The target is a transcriptional regulator.

Target sequence: MSEERPRYQERPSRLPGAVVWTWDAPDRPPREPRSVLPDGCMDLIRTGGRLVVAGPDTHAFQVAPGDRGSCAAIRFAPGTAPVLLGVPAHELRDHRAELADLWPAAAVRRLTERLDEAADPAAALERFALDRIAETGPPDPRTVAVAEALRRGGSVAATAAETGLGARRLHRLSLAAFGYGPKTLARILRLQRALALIRTGLPYAEAACAAGCTDQAHLVREMRALAGTTLGAYFSPGDPVGVAGAAGEAGAAGEAGANSETPHPSGSSTTA

Starting binder: DDDEEYYRYQERLFRRAMEAIGKENPELREELRRLFERFLRLFSDDGDDEAWDDFFDAFDEFFERYRRRR

Folding the sequences together gives this model.
Amino acid sequence: MSEERPRYQERPSRLPGAVVWTWDAPDRPPREPRSVLPDGCMDLIRTGGRLVVAGPDTHAFQVAPGDRGSCAAIRFAPGTAPVLLGVPAHELRDHRAELADLWPAAAVRRLTERLDEAADPAAALERFALDRIAETGPPDPRTVAVAEALRRGGSVAATAAETGLGARRLHRLSLAAFGYGPKTLARILRLQRALALIRTGLPYAEAACAAGCTDQAHLVREMRALAGTTLGAYFSPGDPVGVAGAAGEAGAAGEAGANSETPHPSGSSTTA
Amino acid sequence: DDDEEYYRYQERLFRRAMEAIGKENPELREELRRLFERFLRLFSDDGDDEAWDDFFDAFDEFFERYRRRR
């Protein structure tokens, strides 16, 4: 019996901190919904001839079984998509929006045609993002600094001190850049770090402490609050380690603060 | 203006939450009202960082509890 190549694939982007990913929908759709966990990121997704922006999630997004088609996407580092798209992140919080609702029709048509003509739509999305950043300029350096500090496990207080932002200004920046406040981003990134550690084989209690939780019980509470499930259920075969949403999988797979995380654990030793 | 946009976003969030709670939970509505009044005071007086941080903790706790009940 031949080994199947993974349905989800990703690679680092030339755009700093971004990931290009693809999902190959199975012929027979799964009967169960699939959960996409918060990861601090926003995605631009091409699926079913449409372009969808996945806004920043504060809770797991459930992809209905009937909404799962093949897609190609780019996942932006926290803070990048709002610059690229010209929309503050909080306006898309917990939302999936068609790009056509955010941009002029001509711009959407031009991008759609470019993607339709491309041999590799994921690479074309990446090129589009690189071109767009050249036009808009990069994110505010303070936004980048905040995201990086929190990704590494720094506290919100230490991040405020390092960037010179008071609590109000840090919160305002965080809403525009990430869609929520800095404490919410820190919690999401901490959860993602813990999940990544568990995938490498650490016991739950060790992963919790290493990621910055006080103990396993703290991690369990955060998993329920942000993901709506348990660690046991999440790591079971066929669990919501999500395949990113497409025609029905519009959401990104979780990106951990431990940037080696993939939405589908690879136990396979070969690809076709 | 960044301050004006920030105020409008917070006002919309509180208004939407108040509407969603409806009349079915008057204690939750009153808690939300007090939270918004606290926001207005801090915004008007440009409260210090500790006061803002305490407010954001209460804000996050309220909306997390509200979301879990839904």

All structures and changes in binding described here are computed predictions, not measurements.

## Round 1: Asp49→Glu

Binder Asp49, in helix 3, rests against target Gly166 and Ala167 and hydrogen-bonds to the Ala167 backbone. With the swap, the predicted grip loosens, and the starting design remains the running best. The variant cannot be placed reliably, so its contacts are unknown. A longer acid may overshoot the backbone that aspartate reaches.

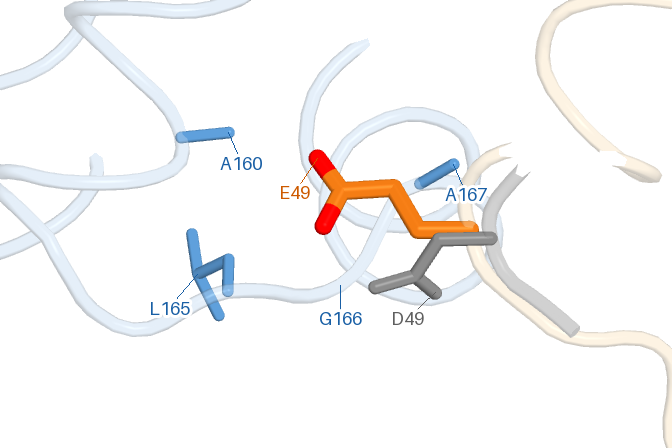
Asp49→Glu laid onto the earlier pose near target Gly166 and Ala167, with the old side chain gray, the new one orange and target residues blue. Only one of the repeated predictions is pictured each time, with dashes for its possible hydrogen bonds; the text goes by what most predictions agree on, which may be fewer bonds.

## Round 2: Phe43→Met + Phe59→Tyr

Binder Phe43, in helix 2, lies against target Arg168, while Phe59, in helix 3, has no stable partner. The pair ranks far higher for predicted binding and becomes the running best. Met43 only grazes target Arg168, and Tyr59 brushes target His171. The added hydroxyl may suit this polar surface, but such light contacts explain little of the gain.

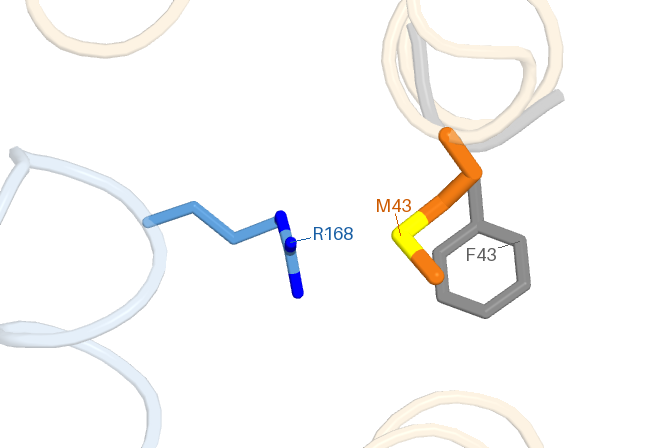
Phe43→Met beside target Arg168.

## Round 3: Tyr9→Ile + Trp52→Phe

Binder Tyr9, in helix 1, meets target His90 and Leu175 and hydrogen-bonds to Arg93. Binder Trp52, in helix 3, leans on target Arg168. Predicted affinity is badly compromised, and both swaps are dropped. Ile9 keeps only His90, Phe52 still meets Arg168, and binder Tyr6 loses its packing with target His171. Binder Glu64 also ends up near target Glu222, a like charge. Either smaller side chain could be responsible.

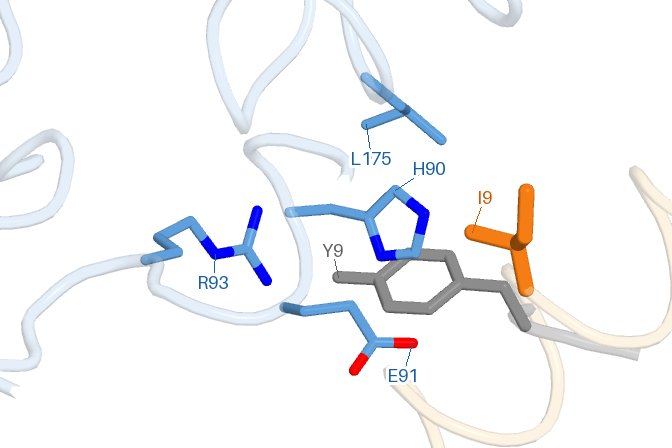
Tyr9→Ile among target His90, Glu91, Arg93 and Leu175.

## Round 4: Gly47→Ala + Trp52→Phe + Arg67→Asn

Binder Gly47 sits in a loop with no lasting target contact. Trp52 meets target Arg168, and Arg67, late in helix 3, meets target His59. The combination is predicted to be strongly affinity-reducing and is set aside. No dependable bound structure emerges, leaving a stiffer loop, a smaller ring and a lost charge all as possible causes.

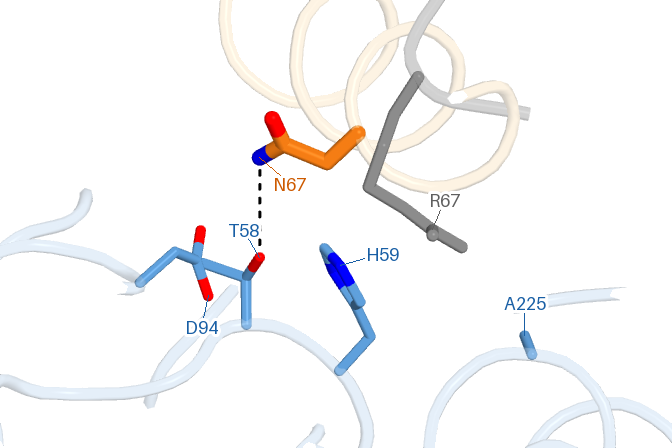
Arg67→Asn near target Thr58, His59, Asp94 and Ala225.

## Round 5: Asp53→Phe + Asp60→Glu + Glu61→Asp

Along binder helix 3, Asp53 forms a salt bridge and a backbone hydrogen bond with target Lys183, Asp60 skims target Lys183 and Thr184, and Glu61 has no regular partner. Predicted binding is much lower, so the running best stands. The variant's placement is uncertain. Removing the acid that pairs with Lys183 is a plausible cause, though it is not isolated.

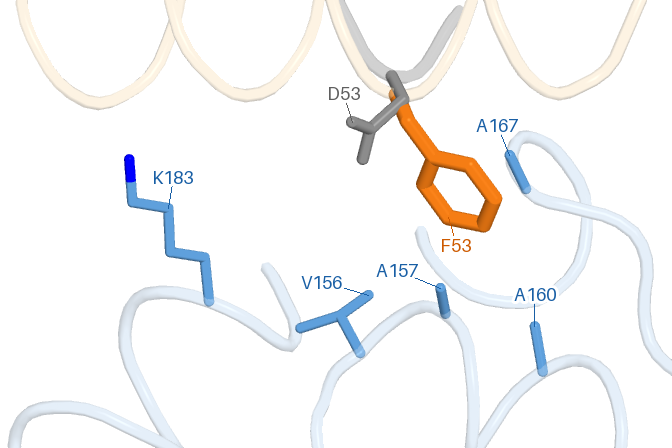
Asp53→Phe near target Val156, Ala157, Ala160, Ala167 and Lys183.

## Round 6: Gly47→Ala + Asp57→Ser + Arg67→Asn

Binder Asp57, in helix 3, also forms a salt bridge with target Lys183. Gly47 is free of the target, and Arg67 touches target His59. The predicted grip loosens sharply, and nothing is kept. Again the model finds no convincing complex. Serine cannot replace the charge pair, but the other two swaps also featured in round 4's loss.

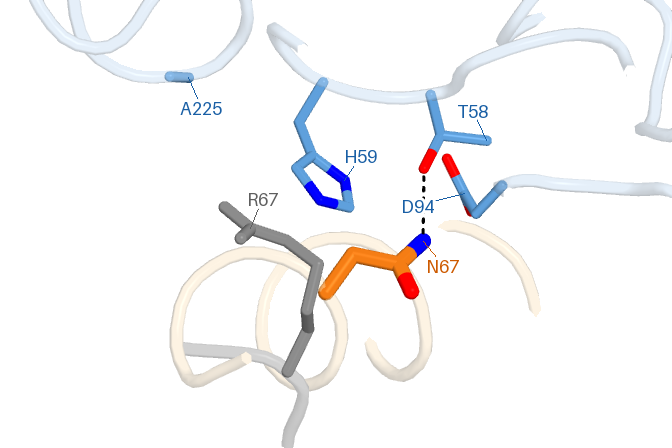
Arg67→Asn beside target Thr58, His59, Asp94 and Ala225.

## Round 7: Tyr9→Ile + Glu64→Leu + Arg68→Met

Binder Tyr9 contacts target His90, Arg93 and Leu175. Near the end of helix 3, Glu64 pairs with target Arg187, and Arg68 has no settled contact. This variant ranks higher for predicted binding and becomes the running best.

The binder shifts on the target. Ile9 holds His90, Leu64 meets target Leu226, and Met68 grazes target Ala225. Binder Asp2 takes over the bridge to target Arg172 from Asp3, Arg16 pairs with target Glu91, and Phe56 gains target Ala167, while Tyr6 loses packing. Nonpolar contact at the helix end may outweigh the lost Arg187 bridge. Ile9 is tolerated here, which casts suspicion on Phe52 in round 3.

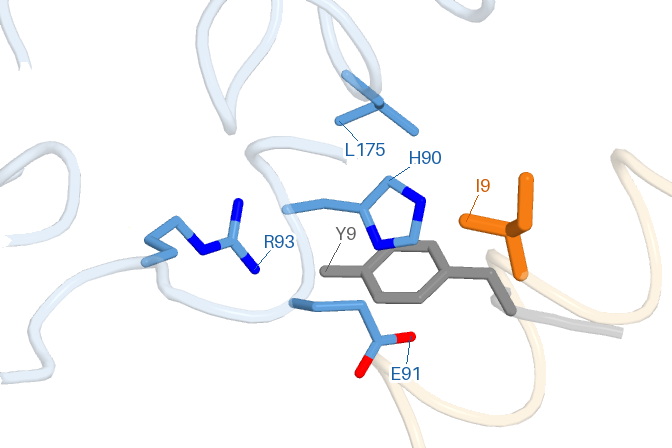
Tyr9→Ile near target His90, Glu91, Arg93 and Leu175.

## Round 8: Asp49→Ile + Phe56→Leu

Binder Asp49 touches target Gly166 and hydrogen-bonds to the Ala167 backbone. Phe56, in helix 3, spans target Ala167, Arg168 and His171. Modelled affinity falls steeply, and the pair is discarded. Ile49 finds no partner, Leu56 loses Arg168, and binder Asp53 loses its bridge to target Lys183. As with round 1, the result suggests that position 49 needs a short hydrogen-bond acceptor, although the missing ring may matter too.

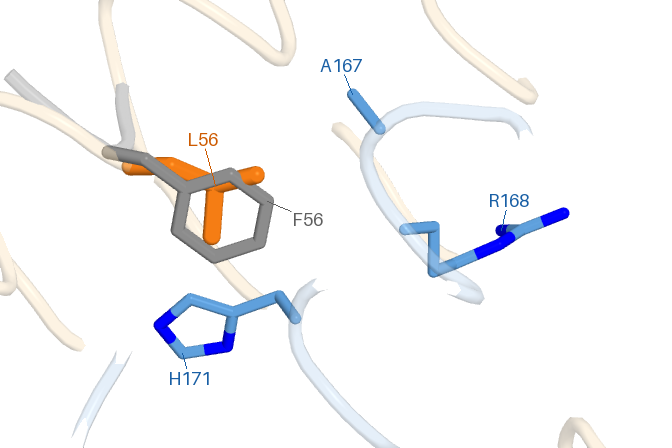
Phe56→Leu against target Ala167, Arg168 and His171.

## Round 9: Ile9→Val + Asp49→Ile + Phe56→Leu

The same pair, which replaces the binder's contacts around target Ala167, returns with a trim of Ile9, the partner of target His90. The set is predicted to be strongly affinity-reducing and is not kept. There is no trustworthy pose to inspect. The pair already fared badly, so little is learned about valine.

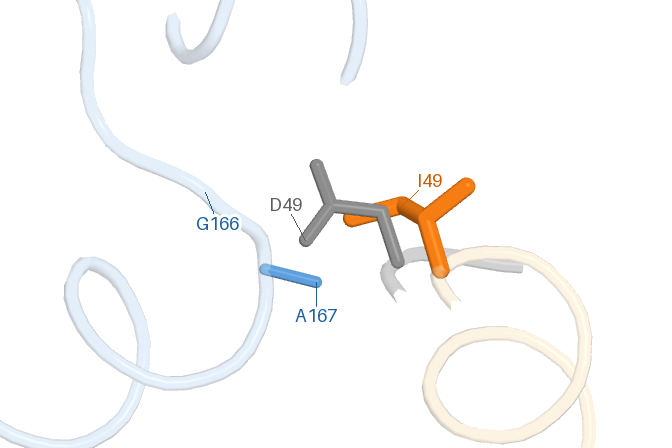
Asp49→Ile laid onto the earlier pose beside target Gly166 and Ala167.

## Round 10: Asp60→Glu

Binder Asp60 hydrogen-bonds to the backbone of target Thr184. With this swap alone, predicted binding is higher, giving a new running best. Glu60 keeps that bond, adds one to the Thr184 side chain, nestles against target Lys183 and Thr184, and forms a salt bridge with target Arg187. The extra methylene probably supplies the necessary reach. Round 5's loss therefore more likely came from its other swaps.

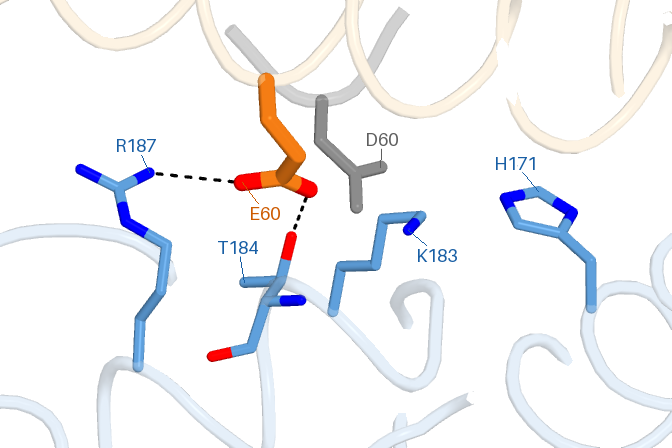
Asp60→Glu among target His171, Lys183, Thr184 and Arg187.

## Round 11: Asp2→Tyr + Ile9→Val + Asp53→Ser

Binder Asp2, at the start of helix 1, forms a salt bridge with target Arg172. Ile9 meets target His90, and Asp53 pairs with target Lys183. The modelled grip weakens greatly, and the running best is unchanged. Tyr2 touches and hydrogen-bonds to Arg172, Val9 keeps His90, and Ser53 merely brushes target Ala167. Giving up charge pairs on this basic surface is the likely cost.

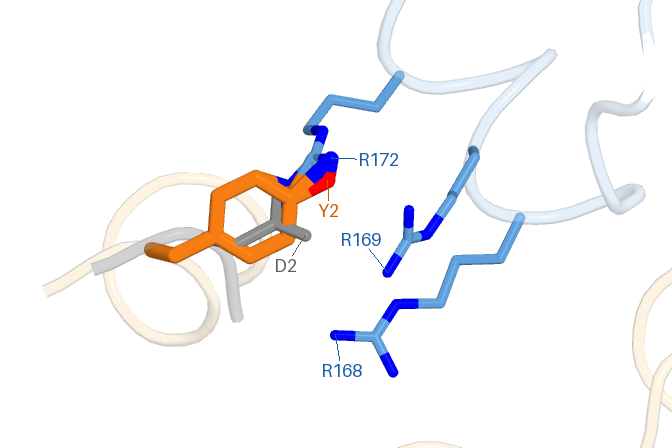
Asp2→Tyr near target Arg168, Arg169 and Arg172.

## Round 12: Gln10→Leu + Leu13→Ile + Arg67→Lys

In binder helix 1, Gln10 skims target His171 and Leu175, and Leu13 rests on Leu175. Binder Arg67 hydrogen-bonds to target Thr58 and touches His59 and Ala225. The variant ranks higher for predicted binding, and all three swaps are carried forward.

Leu10 and Ile13 make only light contact, while Lys67 keeps His59 and gains a salt bridge to target Asp94. Binder Tyr7 now lies against and hydrogen-bonds to target Arg168, and Asp3 reclaims target Arg172 from Asp2. Either the lysine's pairing or the resettled helix 1 could explain the gain.

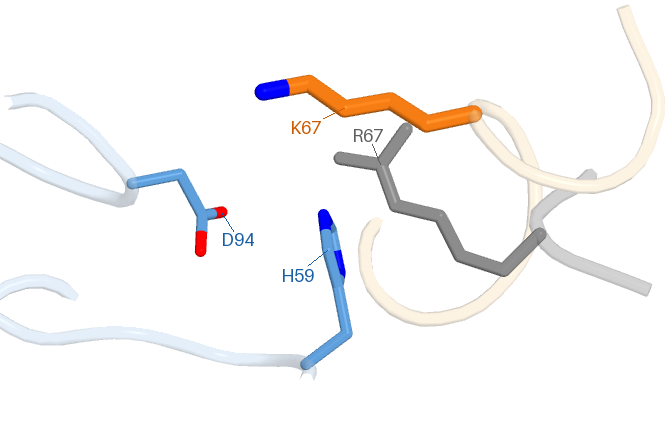
Arg67→Lys near target His59 and Asp94, with the old binder laid onto the new pose.

## Round 13: Ala17→Gln + Trp52→Phe + Glu61→Asp

Binder Ala17, in helix 1, makes no consistent contact. Trp52 leans on target Arg168, and Glu61 now pairs with target Arg187. Predicted affinity is severely compromised, and the swaps are dropped. Gln17 stays unengaged, and Phe52 keeps Arg168, but binder Tyr7 loses it. Asp61 has no partner, probably being too short to reach Arg187.

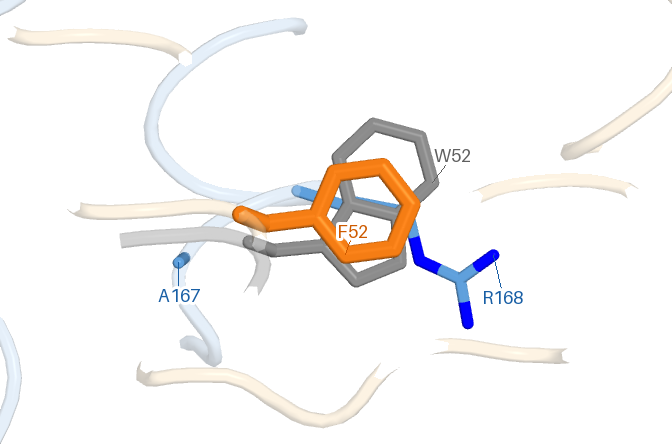
Trp52→Phe beside target Ala167 and Arg168.

## Round 14: Ile13→Leu + Trp52→Phe + Lys67→Asn

Binder Ile13 grazes target Leu175, Trp52 meets target Arg168, and Lys67 contacts target His59 and Asp94. The set is computed to be strongly affinity-reducing and is left behind. Leu13 meets target His90, while Asn67 loses the Asp94 bridge and hardly reaches His59. Phe52 retains Arg168, and binder Tyr7 again lets go of it. Both the lost charge and the smaller ring are plausible causes.

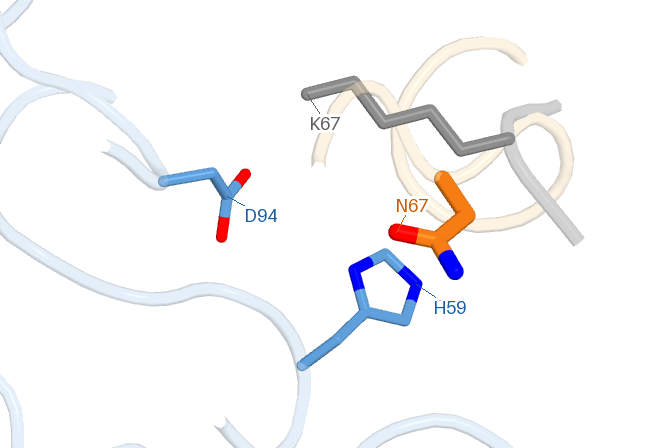
Lys67→Asn near target His59 and Asp94.

## Round 15: Asp57→Ser + Glu61→Asp

Binder Asp57 and Glu61 form salt bridges with target Lys183 and Arg187, respectively. Predicted binding is far lower, and the running best stays. Each replacement only brushes its former partner, and helix 1 contacts rearrange. These positions appear to need both charge and reach, though their separate contributions are unknown.

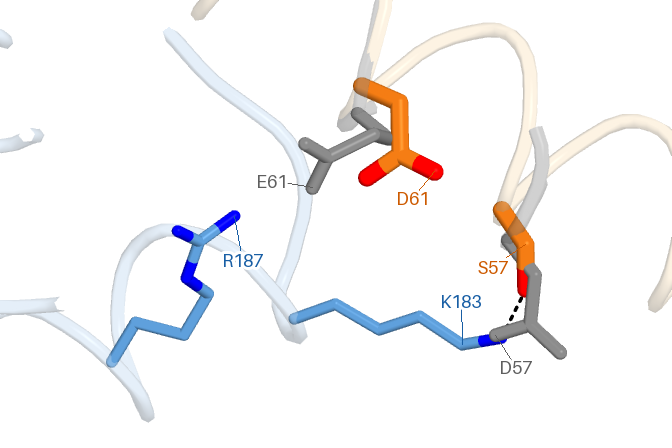
Asp57→Ser and Glu61→Asp facing target Lys183 and Arg187.

## Round 16: Asp53→Phe

Binder Asp53 touches target Ala167 and pairs with target Lys183. This single swap greatly loosens the predicted grip and is not kept. Phe53 lies against target Val156 and Ala167, but the salt bridge is gone, and binder Tyr6 and Tyr7 shed contacts. Nonpolar packing apparently cannot replace the charge, consistent with the loss in the serine-containing variant.

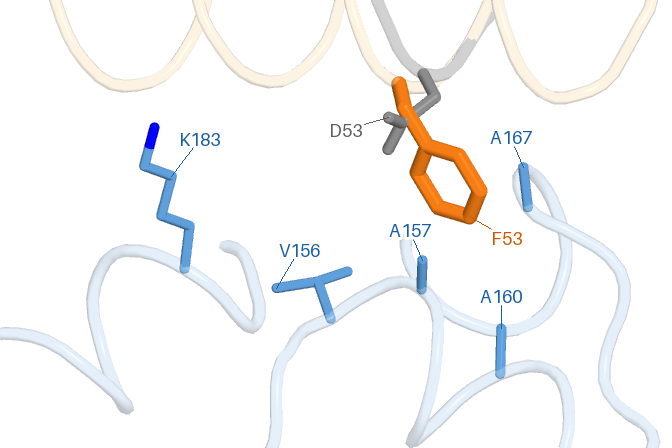
Asp53→Phe among target Val156, Ala157, Ala160, Ala167 and Lys183.

## Round 17: Trp52→Phe + Asp53→Phe

These binder neighbours serve target Arg168 and Lys183, respectively, with Asp53 also touching target Ala167. Against the running best, the pair ranks far lower for predicted binding and is dropped. Phe52 keeps Arg168, and Phe53 spreads over target Val156, Ala160 and Ala167, while binder Glu60 slips from target His171 and Lys183. Round 16 suggests that Phe53 alone could account for the loss.

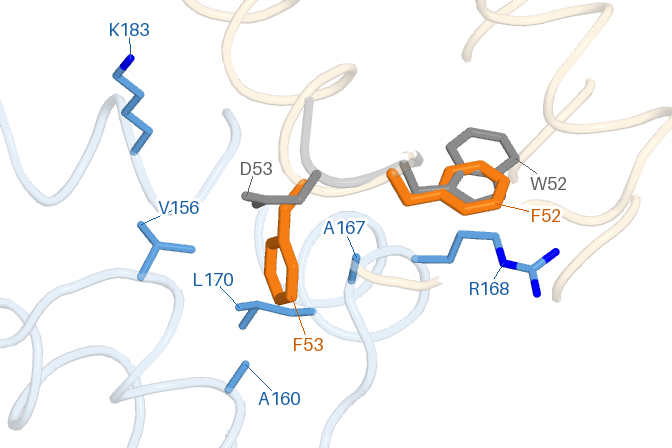
Trp52→Phe and Asp53→Phe near target Val156, Ala160, Ala167, Arg168, Leu170 and Lys183.

## The final design

The best design is that of round 12, which accumulates the swaps of rounds 2, 7, 10 and 12. It is predicted to bind far better than the start, with a confidently modelled interface.

Final binder: DDDEEYYRILERIFRRAMEAIGKENPELREELRRLFERFLRLMSDDGDDEAWDDFFDAYEEFFLRYKMRR

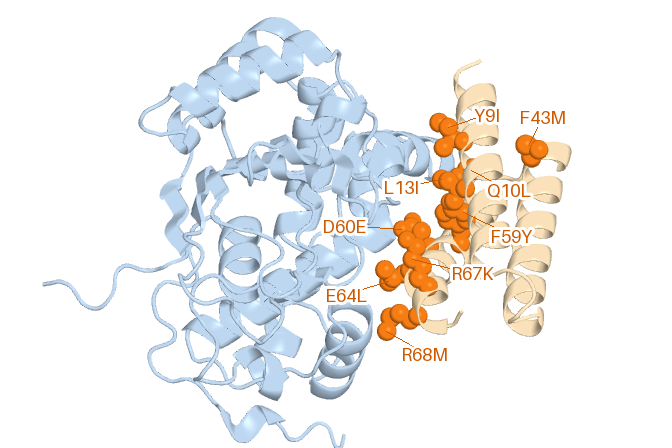
The final complex, with the target pale blue, the binder pale orange and side chains that differ from the start as orange spheres.

## What this target wants

The predictions favor acids of the right length facing the target's basic surface. Binder Asp53 and Asp57 pair with target Lys183, Glu61 with Arg187, Asp3 with Arg172 and Asp46 with Arg168. Single swaps favor the longer glutamate at binder position 60, beside target Thr184, and the shorter aspartate at 49, against the target's Ala167 backbone.

Binder aromatics Tyr6, Tyr7, Trp52, Phe56 and Tyr59 cover the area around target Arg168 and His171. At the edges, the favored design places Ile9 on target His90, Leu64 on target Thr58 and Leu226, and Lys67 by target Asp94, although each arrived with other swaps.

The predictions argue most directly against lengthening binder Asp49 or trading Asp53 for a nonpolar ring. Every variant carrying Phe52, Leu56, Ser57, Asp61 or Asn67 also does much worse in the models, so these are best avoided, though none is tested alone.